A single lysine juts from a helix in the otherwise acid-rich patch that this antibody faces. The target is a DUF732 domain-containing protein from Mycobacteriaceae, possibly just one domain of it.

Target sequence: MAAAASATAEPFASGPGEQQYLAAVDQYLLRPRPTDDVVLKAGHQACQVRRSGGSSDDAKGIIWDTLEDGGSRRFSSAEVGSVVHVAVDNLCPEVGYP

Starting antibody Fv: VH: EVQLVESGGGLVQPGGSLRLSCAASGFTLSDYKMHWVRQAPGKGLEWVAYIRLYYGFKSYADSVKGRFTISADTSKNTAYLQMNSLRAEDTAVYYCARSLSRSDTPLRGINPDGLLYWGQGTLVTVSS VL: DIQMTQSPSSLSASVGDRVTITCRASQSILDSLAWYQQKPGKAPKLLIYSASNLQSGVPSRFSGSRSGTDFTLTISSLQPEDFATYYCQQDFSLQRTFGQGTKVEIK

A model of the two together, with the target as the first chain:
Amino acid sequence: MAAAASATAEPFASGPGEQQYLAAVDQYLLRPRPTDDVVLKAGHQACQVRRSGGSSDDAKGIIWDTLEDGGSRRFSSAEVGSVVHVAVDNLCPEVGYP
Amino acid sequence: EVQLVESGGGLVQPGGSLRLSCAASGFTLSDYKMHWVRQAPGKGLEWVAYIRLYYGFKSYADSVKGRFTISADTSKNTAYLQMNSLRAEDTAVYYCARSLSRSDTPLRGINPDGLLYWGQGTLVTVSS
Amino acid sequence: DIQMTQSPSSLSASVGDRVTITCRASQSILDSLAWYQQKPGKAPKLLIYSASNLQSGVPSRFSGSRSGTDFTLTISSLQPEDFATYYCQQDFSLQRTFGQGTKVEIK
């Protein structure tokens, strides 16, 4: 029956903003990078920080853990900052840049 | 062997302060996320805070933000919860817990964050 | 905050029964959910992490699954030691949240 198929078929990136975010991250995050689902989690966490009034630096510090726990390497400050920037652009543009 | 031992609980009046300690052994504290979770008598679990020392960042539940501070002393391999401006609703058993890491389980494409090791808990009672 | 609505709040079951407990997240949390078992006077025990991964040492009768924002813990054949309270917890957001718990009692 259809119930088994629905339990296993959920996509991780479901909207155009999330798809654009993942594509943009690939321009700035050197390989190897974490899986799409980890990168999505980091982006939404960055947006949570920014929506709560936190800075881009606050978001950087918080998502660094998420990116490295899910990945195979350490990331540079510039890479993590780029993820915050693209997350704002594609997932939470209403918060602006500062 | 991984072990977490909480201490510092007790009876305190509303508006008072208390510092809880979580002494860790069998692992290096700075390599992991450390959490505090509380449980009021007869109630469910409530996440309180976590710290990830390597990156120096912390997160708090809205119910404790501004009143509680999580910290750690790596030379003592100990995490702390400083609790200020205590209220009756802060009465609970407080557990410290360590999250999963890659060394505990195979990575499955999402960073593991389940709370694998727990202390025995320490009771904080806020009462007049 | 992401709210986790757990159901049922309690259930009665017999040894050998198939038991299903659900959690619904108030928004997408991907697979960022863990399940815990807690017995009276004890600390919780991790059963399942990342929605469906069985923690080492947990019996294979426990399983977890996700459909959208609905998460399910299943015990395929309830054993006497499984009478406990079960909690889900999301770890997607910076502020983790638990469901309110499901007490599984002997019928």
């Amino acid at each position: 029956m259809a119930a088994a198929a629905s339990a296993t078929a959920e996509p991780f990136a479901s909207g155009p903003g999330e798809q654009q975010y993942l594509a943009a991250v690939d321009q700035y995050l050197l390989r190897p990078r974490p899986t799409d689902d980890v990168v999505l989690k980091a982006g939404h966490q960055a947006c949570q920080v920014r929506r709560s009034g936190g800075s881009s630096d606050d978001a950087k510090g918080i998502i660094w853990d998420t990116l490295e726990d899910g990945g195979s390497r350490r990331f540079s400050s510039a890479e993590v900052g780029s993820v915050v920037h693209v997350a704002v652009d594609n997932l939470c543009p209403e918060v602006g840049y500062p | 062997e991984v072990q977490l031992v909480e201490s510092g609980g007790g009876l305190v009046q509303p508006g008072g302060s208390l510092r809880l300690s979580c002494a860790a052994s069998g692992f290096t504290l700075s390599d992991y996320k450390m959490h505090w979770v509380r449980q009021a008598p007869g109630k469910g679990l409530e996440w309180v805070a976590y710290i990830r020392l390597y990156y120096g960042f912390k997160s708090y539940a809205d119910s404790v933000k501004g009143r509680f501070t999580i910290s750690a002393d790596t030379s003592k391999n100990t995490a702390y919860l400083q609790m200020n401006s205590l209220r009756a609703e802060d009465t609970a058993v407080y557990y410290c817990a360590r999250s999963l890491s890659r060394s505990d389980t195979p990575l499955r494409g999402i960073n593991p964050d389940g709370l694998l090791y727990w202390g025995q808990g320490t009771l904080v009672t806020v009462s007049s | 905050d992401i709210q986790m609505t757990q159901s049922p709040s309690s259930l009665s079951a017999s040894v050998g029964d198939r038991v299903t407990i659900t959690c619904r997240a108030s928004q997408s949390i991907l697979d960022s959910l863990a399940w815990y078992q807690q017995k009276p006077g004890k600390a919780p025990k991790l059963l399942i992490y990342s929605a469906s991964n069985l923690q080492s040492g947990v019996p294979s009768r426990f399983s977890g699954s996700r459909s959208g924002t609905d998460f399910t813990l299943t015990i395929s054949s309830l054993q006497p030691e499984d009478f406990a309270t079960y909690y889900c917890q999301q770890d997607f957001s910076l502020q983790r949240t638990f469901g309110q718990g499901t007490k599984v009692e002997i019928k």

Every structure and binding outcome here is computed rather than measured. Numbering is sequential along each chain, and antibody residues are marked heavy-chain or light-chain.

At the outset, that lysine, the target's Lys41, meets light-chain Asp91 and Phe92 and heavy-chain Asn111, while CDR-H2 lies against the target's Trp64 and Asp65. Each design is built on the current lead and compared with it.

What does heavy-chain Tyr54Gln do? This CDR-H2 tyrosine hydrogen-bonds to the target's Arg74 and rests against it.

Result: predicted binding is essentially unchanged. Glutamine only grazes Arg74, so that contact appears dispensable. The starting design remains the lead.

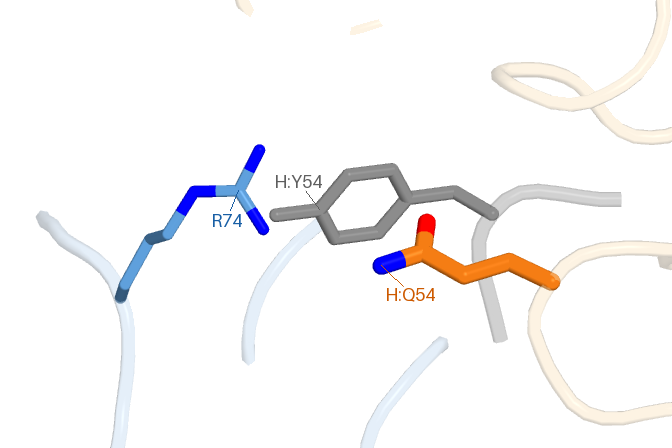
Heavy-chain Tyr54Gln near Arg74, with the old side chain gray, the new one orange and target residues blue. Only one of the repeated predictions is pictured each time, with dashes for its possible hydrogen bonds; some don't hold up in repeat predictions, and the text doesn't count them.

How about its neighbor, with heavy-chain Tyr55Arg? The tyrosine lies against the target's Trp64 and Asp65 and hydrogen-bonds to Glu68.

Result: the swap is predicted to be harmless, with no real gain, and is not kept. Arginine stays on Trp64 and forms a salt bridge with Glu68, but lost contacts to Ile62, Gly71 and Lys41 may offset this.

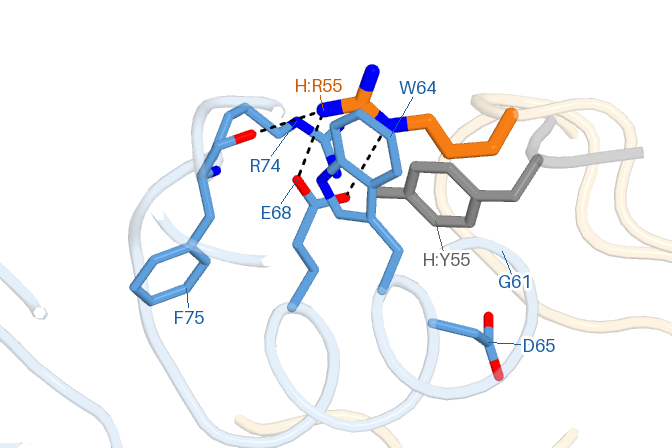
Heavy-chain Tyr55Arg with the target's Trp64, Asp65 and Glu68.

What happens with light-chain Ser32Pro? This CDR-L1 serine just brushes the target's Lys41.

Result: the calculation strongly disfavors it, and no reliable binding arrangement emerges. Proline restricts the backbone and removes its amide hydrogen, so it may distort the loop.

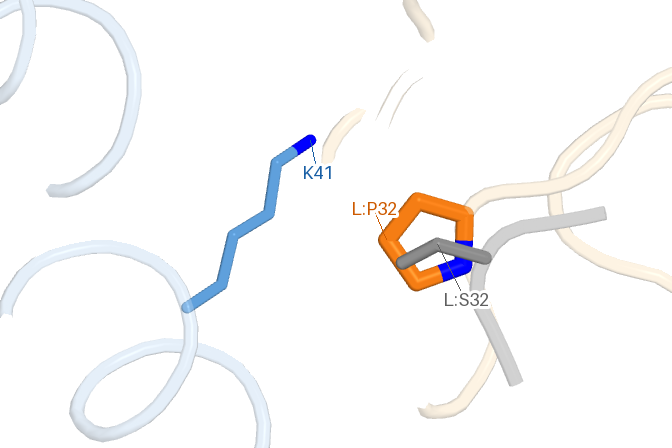
Light-chain Ser32Pro beside the target's Lys41.

What follows from heavy-chain Gly109Leu? The backbone of this CDR-H3 glycine hydrogen-bonds to the target's Thr35.

Result: predicted affinity is lower. Leucine hardly reaches Gly71, the Thr35 bond disappears, and heavy-chain Asn111 loses its bond to Lys41. The loop probably needs glycine's small size or flexibility.

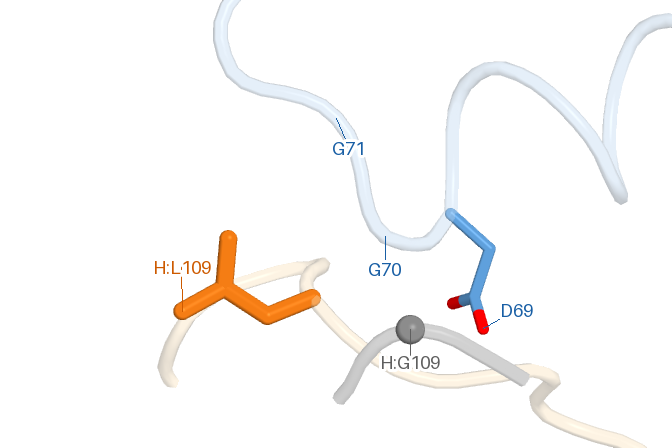
Heavy-chain Gly109Leu near the target's Asp69, Gly70 and Gly71, with the old binder laid onto the new pose.

What about light-chain Asp31Asn? This CDR-L1 aspartate sits close to the target's Asp37, another negative charge.

Result: predicted binding is greatly improved, and this becomes the current lead. Asparagine settles against Phe12, while CDR-H3 gains backbone bonds to Thr35 and Gly70 and a salt bridge from heavy-chain Asp113 to Lys41. Removing the repulsion with a similarly shaped side chain likely lets the whole antibody seat better.

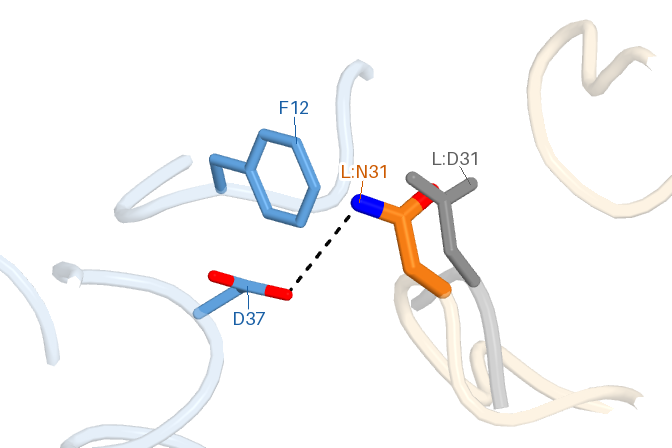
Light-chain Asp31Asn with the target's Phe12 and Asp37.

How does light-chain Leu30Phe/Ser93Leu/Leu94Phe fare? Leu30 contacts the target's Phe12, Asp37, Leu40 and Lys41. In CDR-L3, Ser93 skims the target's Gln48, and Leu94 nestles against Gln45, Gln48 and Ile62, with a backbone bond to Gln48.

Result: the trio is expected to reduce affinity. Light-chain Phe30 trades Lys41 for His44, Leu93 covers His44, Gln45 and Gln48, and Phe94 reaches Val49 but loses the backbone bond. The added bulk may crowd this helix, though no single swap can be blamed.

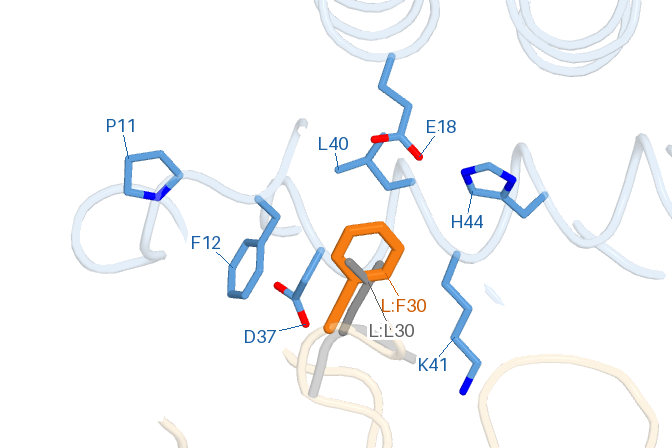
Light-chain Leu30Phe among the target's Phe12, Asp37, Leu40, Lys41 and His44.

What does an acid do, in heavy-chain Tyr55Glu? In the current lead, the tyrosine contacts the target's Gly61, Trp64, Asp65 and Glu68.

Result: predicted binding is reduced. Glutamate still touches Trp64 but sits near Glu68, and repulsion plausibly explains why the antibody shifts and heavy-chain Gly109 loses backbone bonds to Thr35 and Gly70.

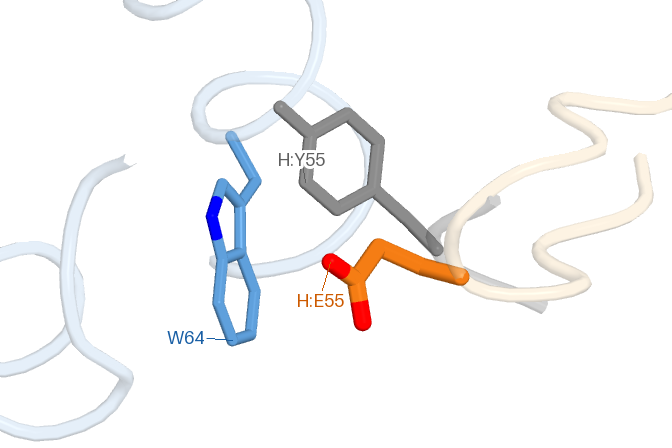
Heavy-chain Tyr55Glu by the target's Trp64, with the old binder laid onto the new pose.

And heavy-chain Tyr54Arg? By now this tyrosine makes only glancing contact with the target's Arg74.

Result: predicted affinity stays about level, and the lead stands. Two positive charges are now neighbors, but long, flexible side chains at the interface's edge can probably accommodate that.

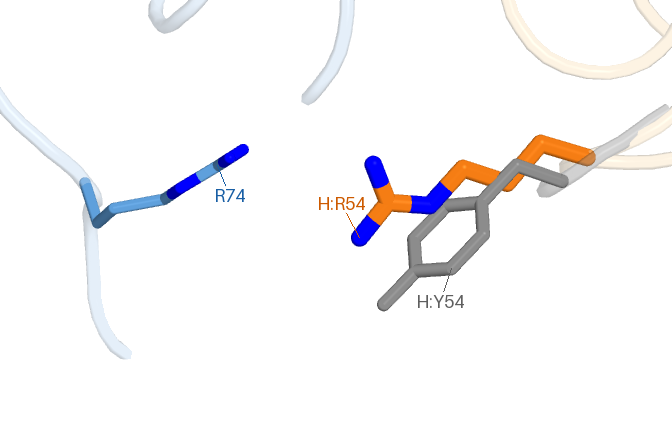
Heavy-chain Tyr54Arg next to the target's Arg74.

What comes of heavy-chain Arg52Trp/Tyr55Phe with light-chain Asn31Glu? Heavy-chain Arg52 forms a salt bridge with the target's Asp65, heavy-chain Tyr55 hydrogen-bonds to Glu68, and light-chain Asn31 leans on Phe12.

Result: the set is predicted to be very harmful, yielding no trustworthy complex. It removes two polar partners of the acidic helix and returns a negative charge to the vicinity of Asp37. Any of these could be responsible.

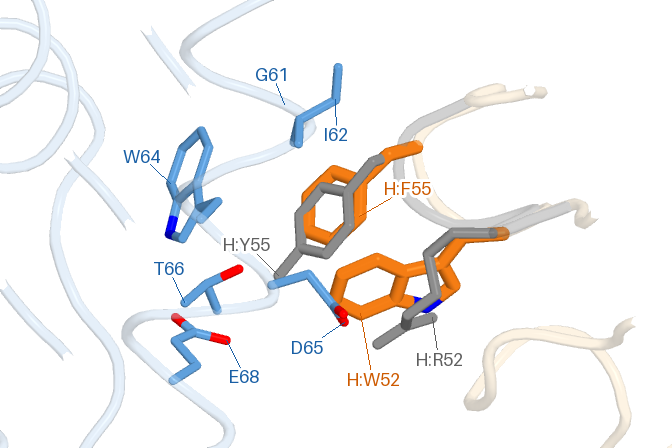
Heavy-chain Arg52Trp/Tyr55Phe near the target's Trp64, Asp65 and Glu68, with the variant laid onto the earlier pose.

What does light-chain Ser93Leu do alone? The serine makes only a faint contact with the target's Gln48.

Result: predicted binding is about the same, so the lead holds. Leucine lies against His44 and Gln48 without evident benefit. The earlier light-chain trio's setback therefore seems to involve at least one of its phenylalanines.

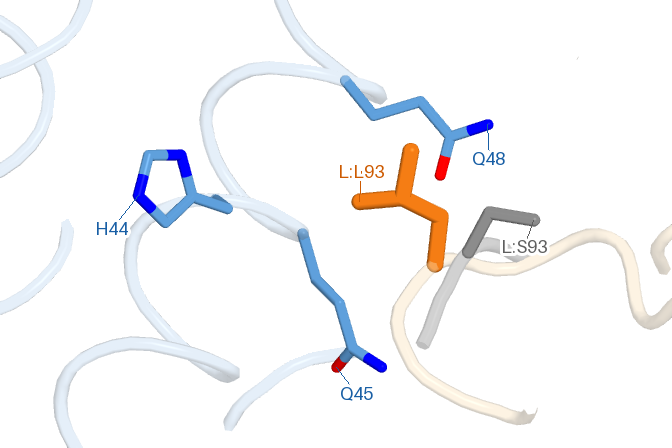
Light-chain Ser93Leu with the target's His44, Gln45 and Gln48.

How does heavy-chain Tyr55Arg behave alongside light-chain Asn31? The tyrosine it replaces spans the target's Gly61, Trp64, Asp65 and Glu68.

Result: predicted affinity is much lower. Arginine again touches Trp64 and pairs with Glu68, but CDR-H3 bonds to Gly70 and Lys41 vanish, as does light-chain Leu30's contact with Phe12. The local contacts do not explain why a previously neutral swap costs so much here.

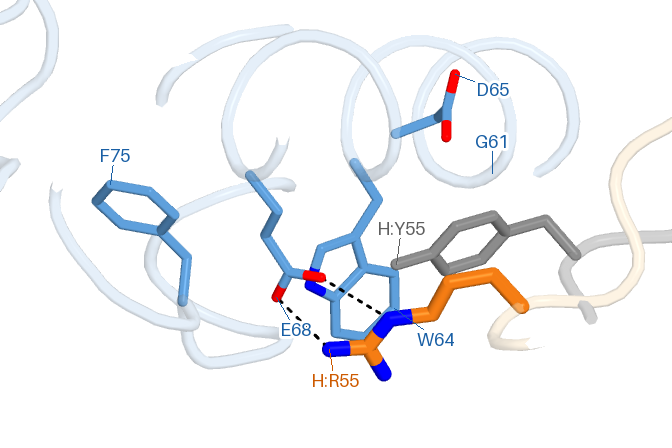
Heavy-chain Tyr55Arg among the target's Gly61, Trp64, Asp65 and Glu68.

What about heavy-chain Gly109Tyr with light-chain Ser28Arg/Asp91Pro? The glycine's backbone bonds to the target's Thr35 and Gly70, the serine has no lasting target contact, and the aspartate holds Lys41 through a salt bridge and a backbone bond.

Result: the calculation disfavors this combination. Light-chain Arg28 gains a salt bridge to Glu18, and heavy-chain Tyr109 reaches Ser72 and keeps one bond to Thr35. However, the loop's backbone pairing with Thr35 and Gly70 is gone, and proline cannot form the Lys41 salt bridge. These losses may outweigh the gains.

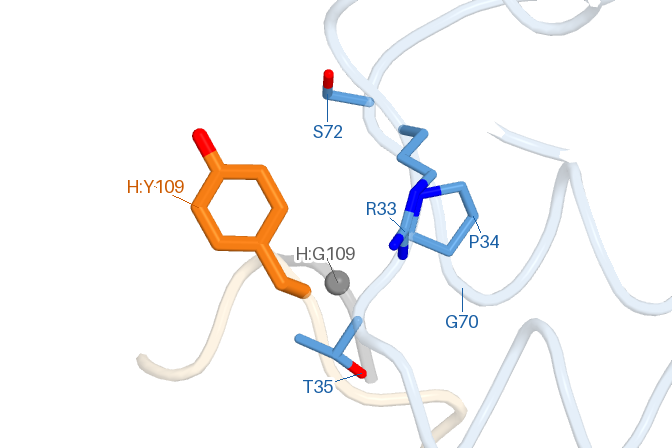
Heavy-chain Gly109Tyr near the target's Thr35, Gly70 and Ser72.

How do heavy-chain Pro112Val and light-chain Ser93Leu work together? The CDR-H3 proline scarcely touches the target's Asp69, and the serine scarcely touches Gln48.

Result: the pair is expected to enhance affinity and becomes the current lead. Valine rests on Asp69, leucine covers His44 and Gln48, and light-chain Gln95 gains a hydrogen bond to Gln48. Since the leucine alone was neutral, valine seems to make the difference, by itself or in partnership.

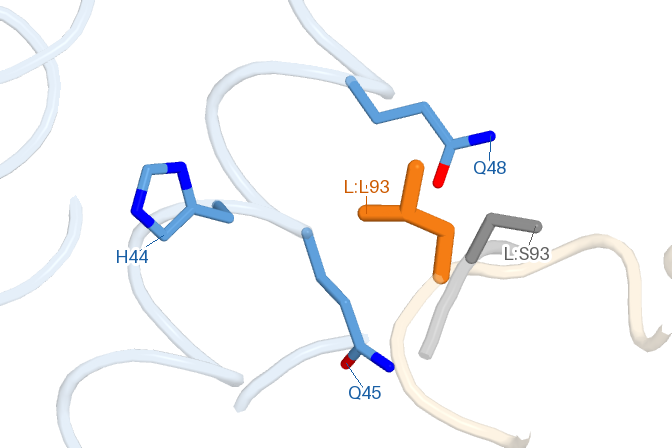
Light-chain Ser93Leu against the target's His44, Gln45 and Gln48.

What happens when heavy-chain Tyr55Arg joins light-chain Leu30Phe/Arg96Tyr? The tyrosine contacts the target's Trp64, Asp65 and Glu68, and the leucine contacts Phe12, Asp37 and Leu40. The CDR-L3 arginine sits near the like-charged Lys41.

Result: predicted binding is improved, and all three swaps are carried forward. Heavy-chain Arg55 bridges to both Asp65 and Glu68, though heavy-chain Lys33 loses its Asp65 bridge. Light-chain Phe30 keeps the leucine's partners, and light-chain Tyr96 has no persistent target contact. Relieving repulsion near Lys41 may help, but the credit cannot be divided.

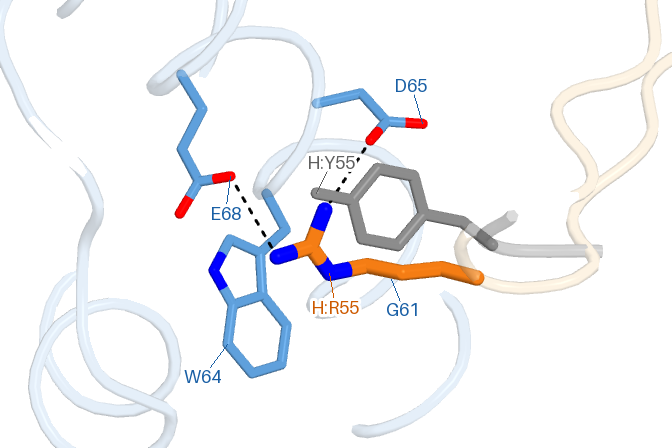
Heavy-chain Tyr55Arg with the target's Gly61, Trp64, Asp65 and Glu68.

What does light-chain Gln95His do? This CDR-L3 glutamine hydrogen-bonds to the target's Gln48.

Result: predicted binding hardly changes, and the swap is left out. Histidine finds no stable partner, suggesting that the bond contributes little.

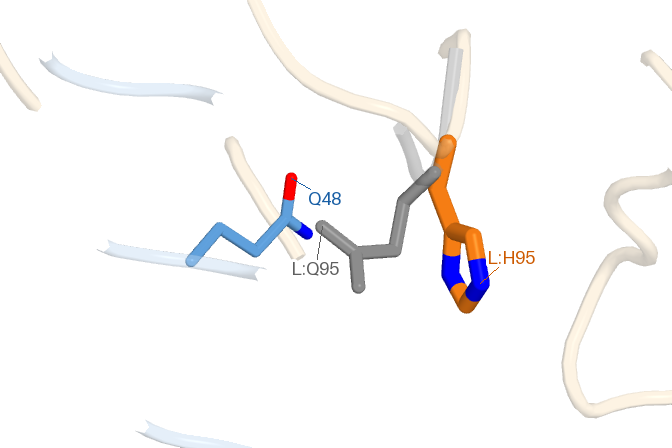
Light-chain Gln95His near the target's Gln48.

The best design overall carries heavy-chain Tyr55Arg/Pro112Val and light-chain Leu30Phe/Asp31Asn/Ser93Leu/Arg96Tyr. Its interface is modelled with confidence, and its predicted binding is far better than the starting antibody's.

Final sequence: VH: EVQLVESGGGLVQPGGSLRLSCAASGFTLSDYKMHWVRQAPGKGLEWVAYIRLYRGFKSYADSVKGRFTISADTSKNTAYLQMNSLRAEDTAVYYCARSLSRSDTPLRGINVDGLLYWGQGTLVTVSS VL: DIQMTQSPSSLSASVGDRVTITCRASQSIFNSLAWYQQKPGKAPKLLIYSASNLQSGVPSRFSGSRSGTDFTLTISSLQPEDFATYYCQQDFLLQYTFGQGTKVEIK

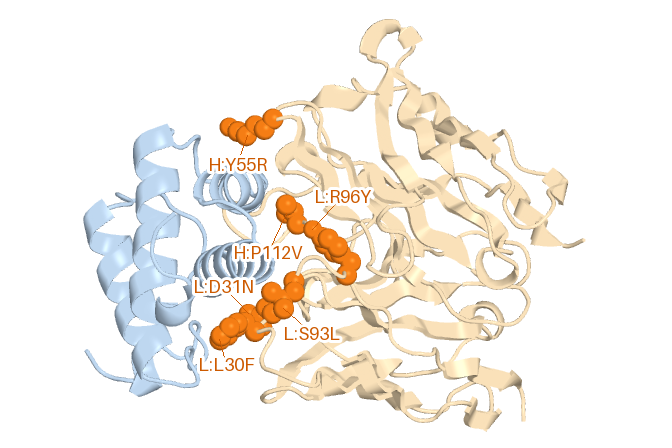
The final complex, with the target pale blue, the antibody pale orange and changed side chains as orange spheres.

So what does this target want? The predictions favor matching its charges region by region. Near the target's Asp37, they prefer neutral asparagine at light-chain 31, the clearest single gain. Around Lys41, the favored design offers acids at light-chain 91 and heavy-chain 113, asparagine at heavy-chain 111, and no positive charge at light-chain 96. The target's Asp65, Glu68 and Asp69 meet basic side chains at heavy-chain 33, 52 and 55, although arginine at 55 depends heavily on its context.

The predictions also favor glycine at heavy-chain 109 for backbone bonding to Thr35 and Gly70, and valine at heavy-chain 112. Hydrophobic side chains at light-chain 30 and 92 to 94 cover the Lys41 helix, and heavy-chain Phe57 covers Gly61 and Ile62. Heavy-chain 54 and light-chain 95 appear tolerant. The calculations argue against acids at light-chain 31 or heavy-chain 55, proline at light-chain 32, and bulk at heavy-chain 109.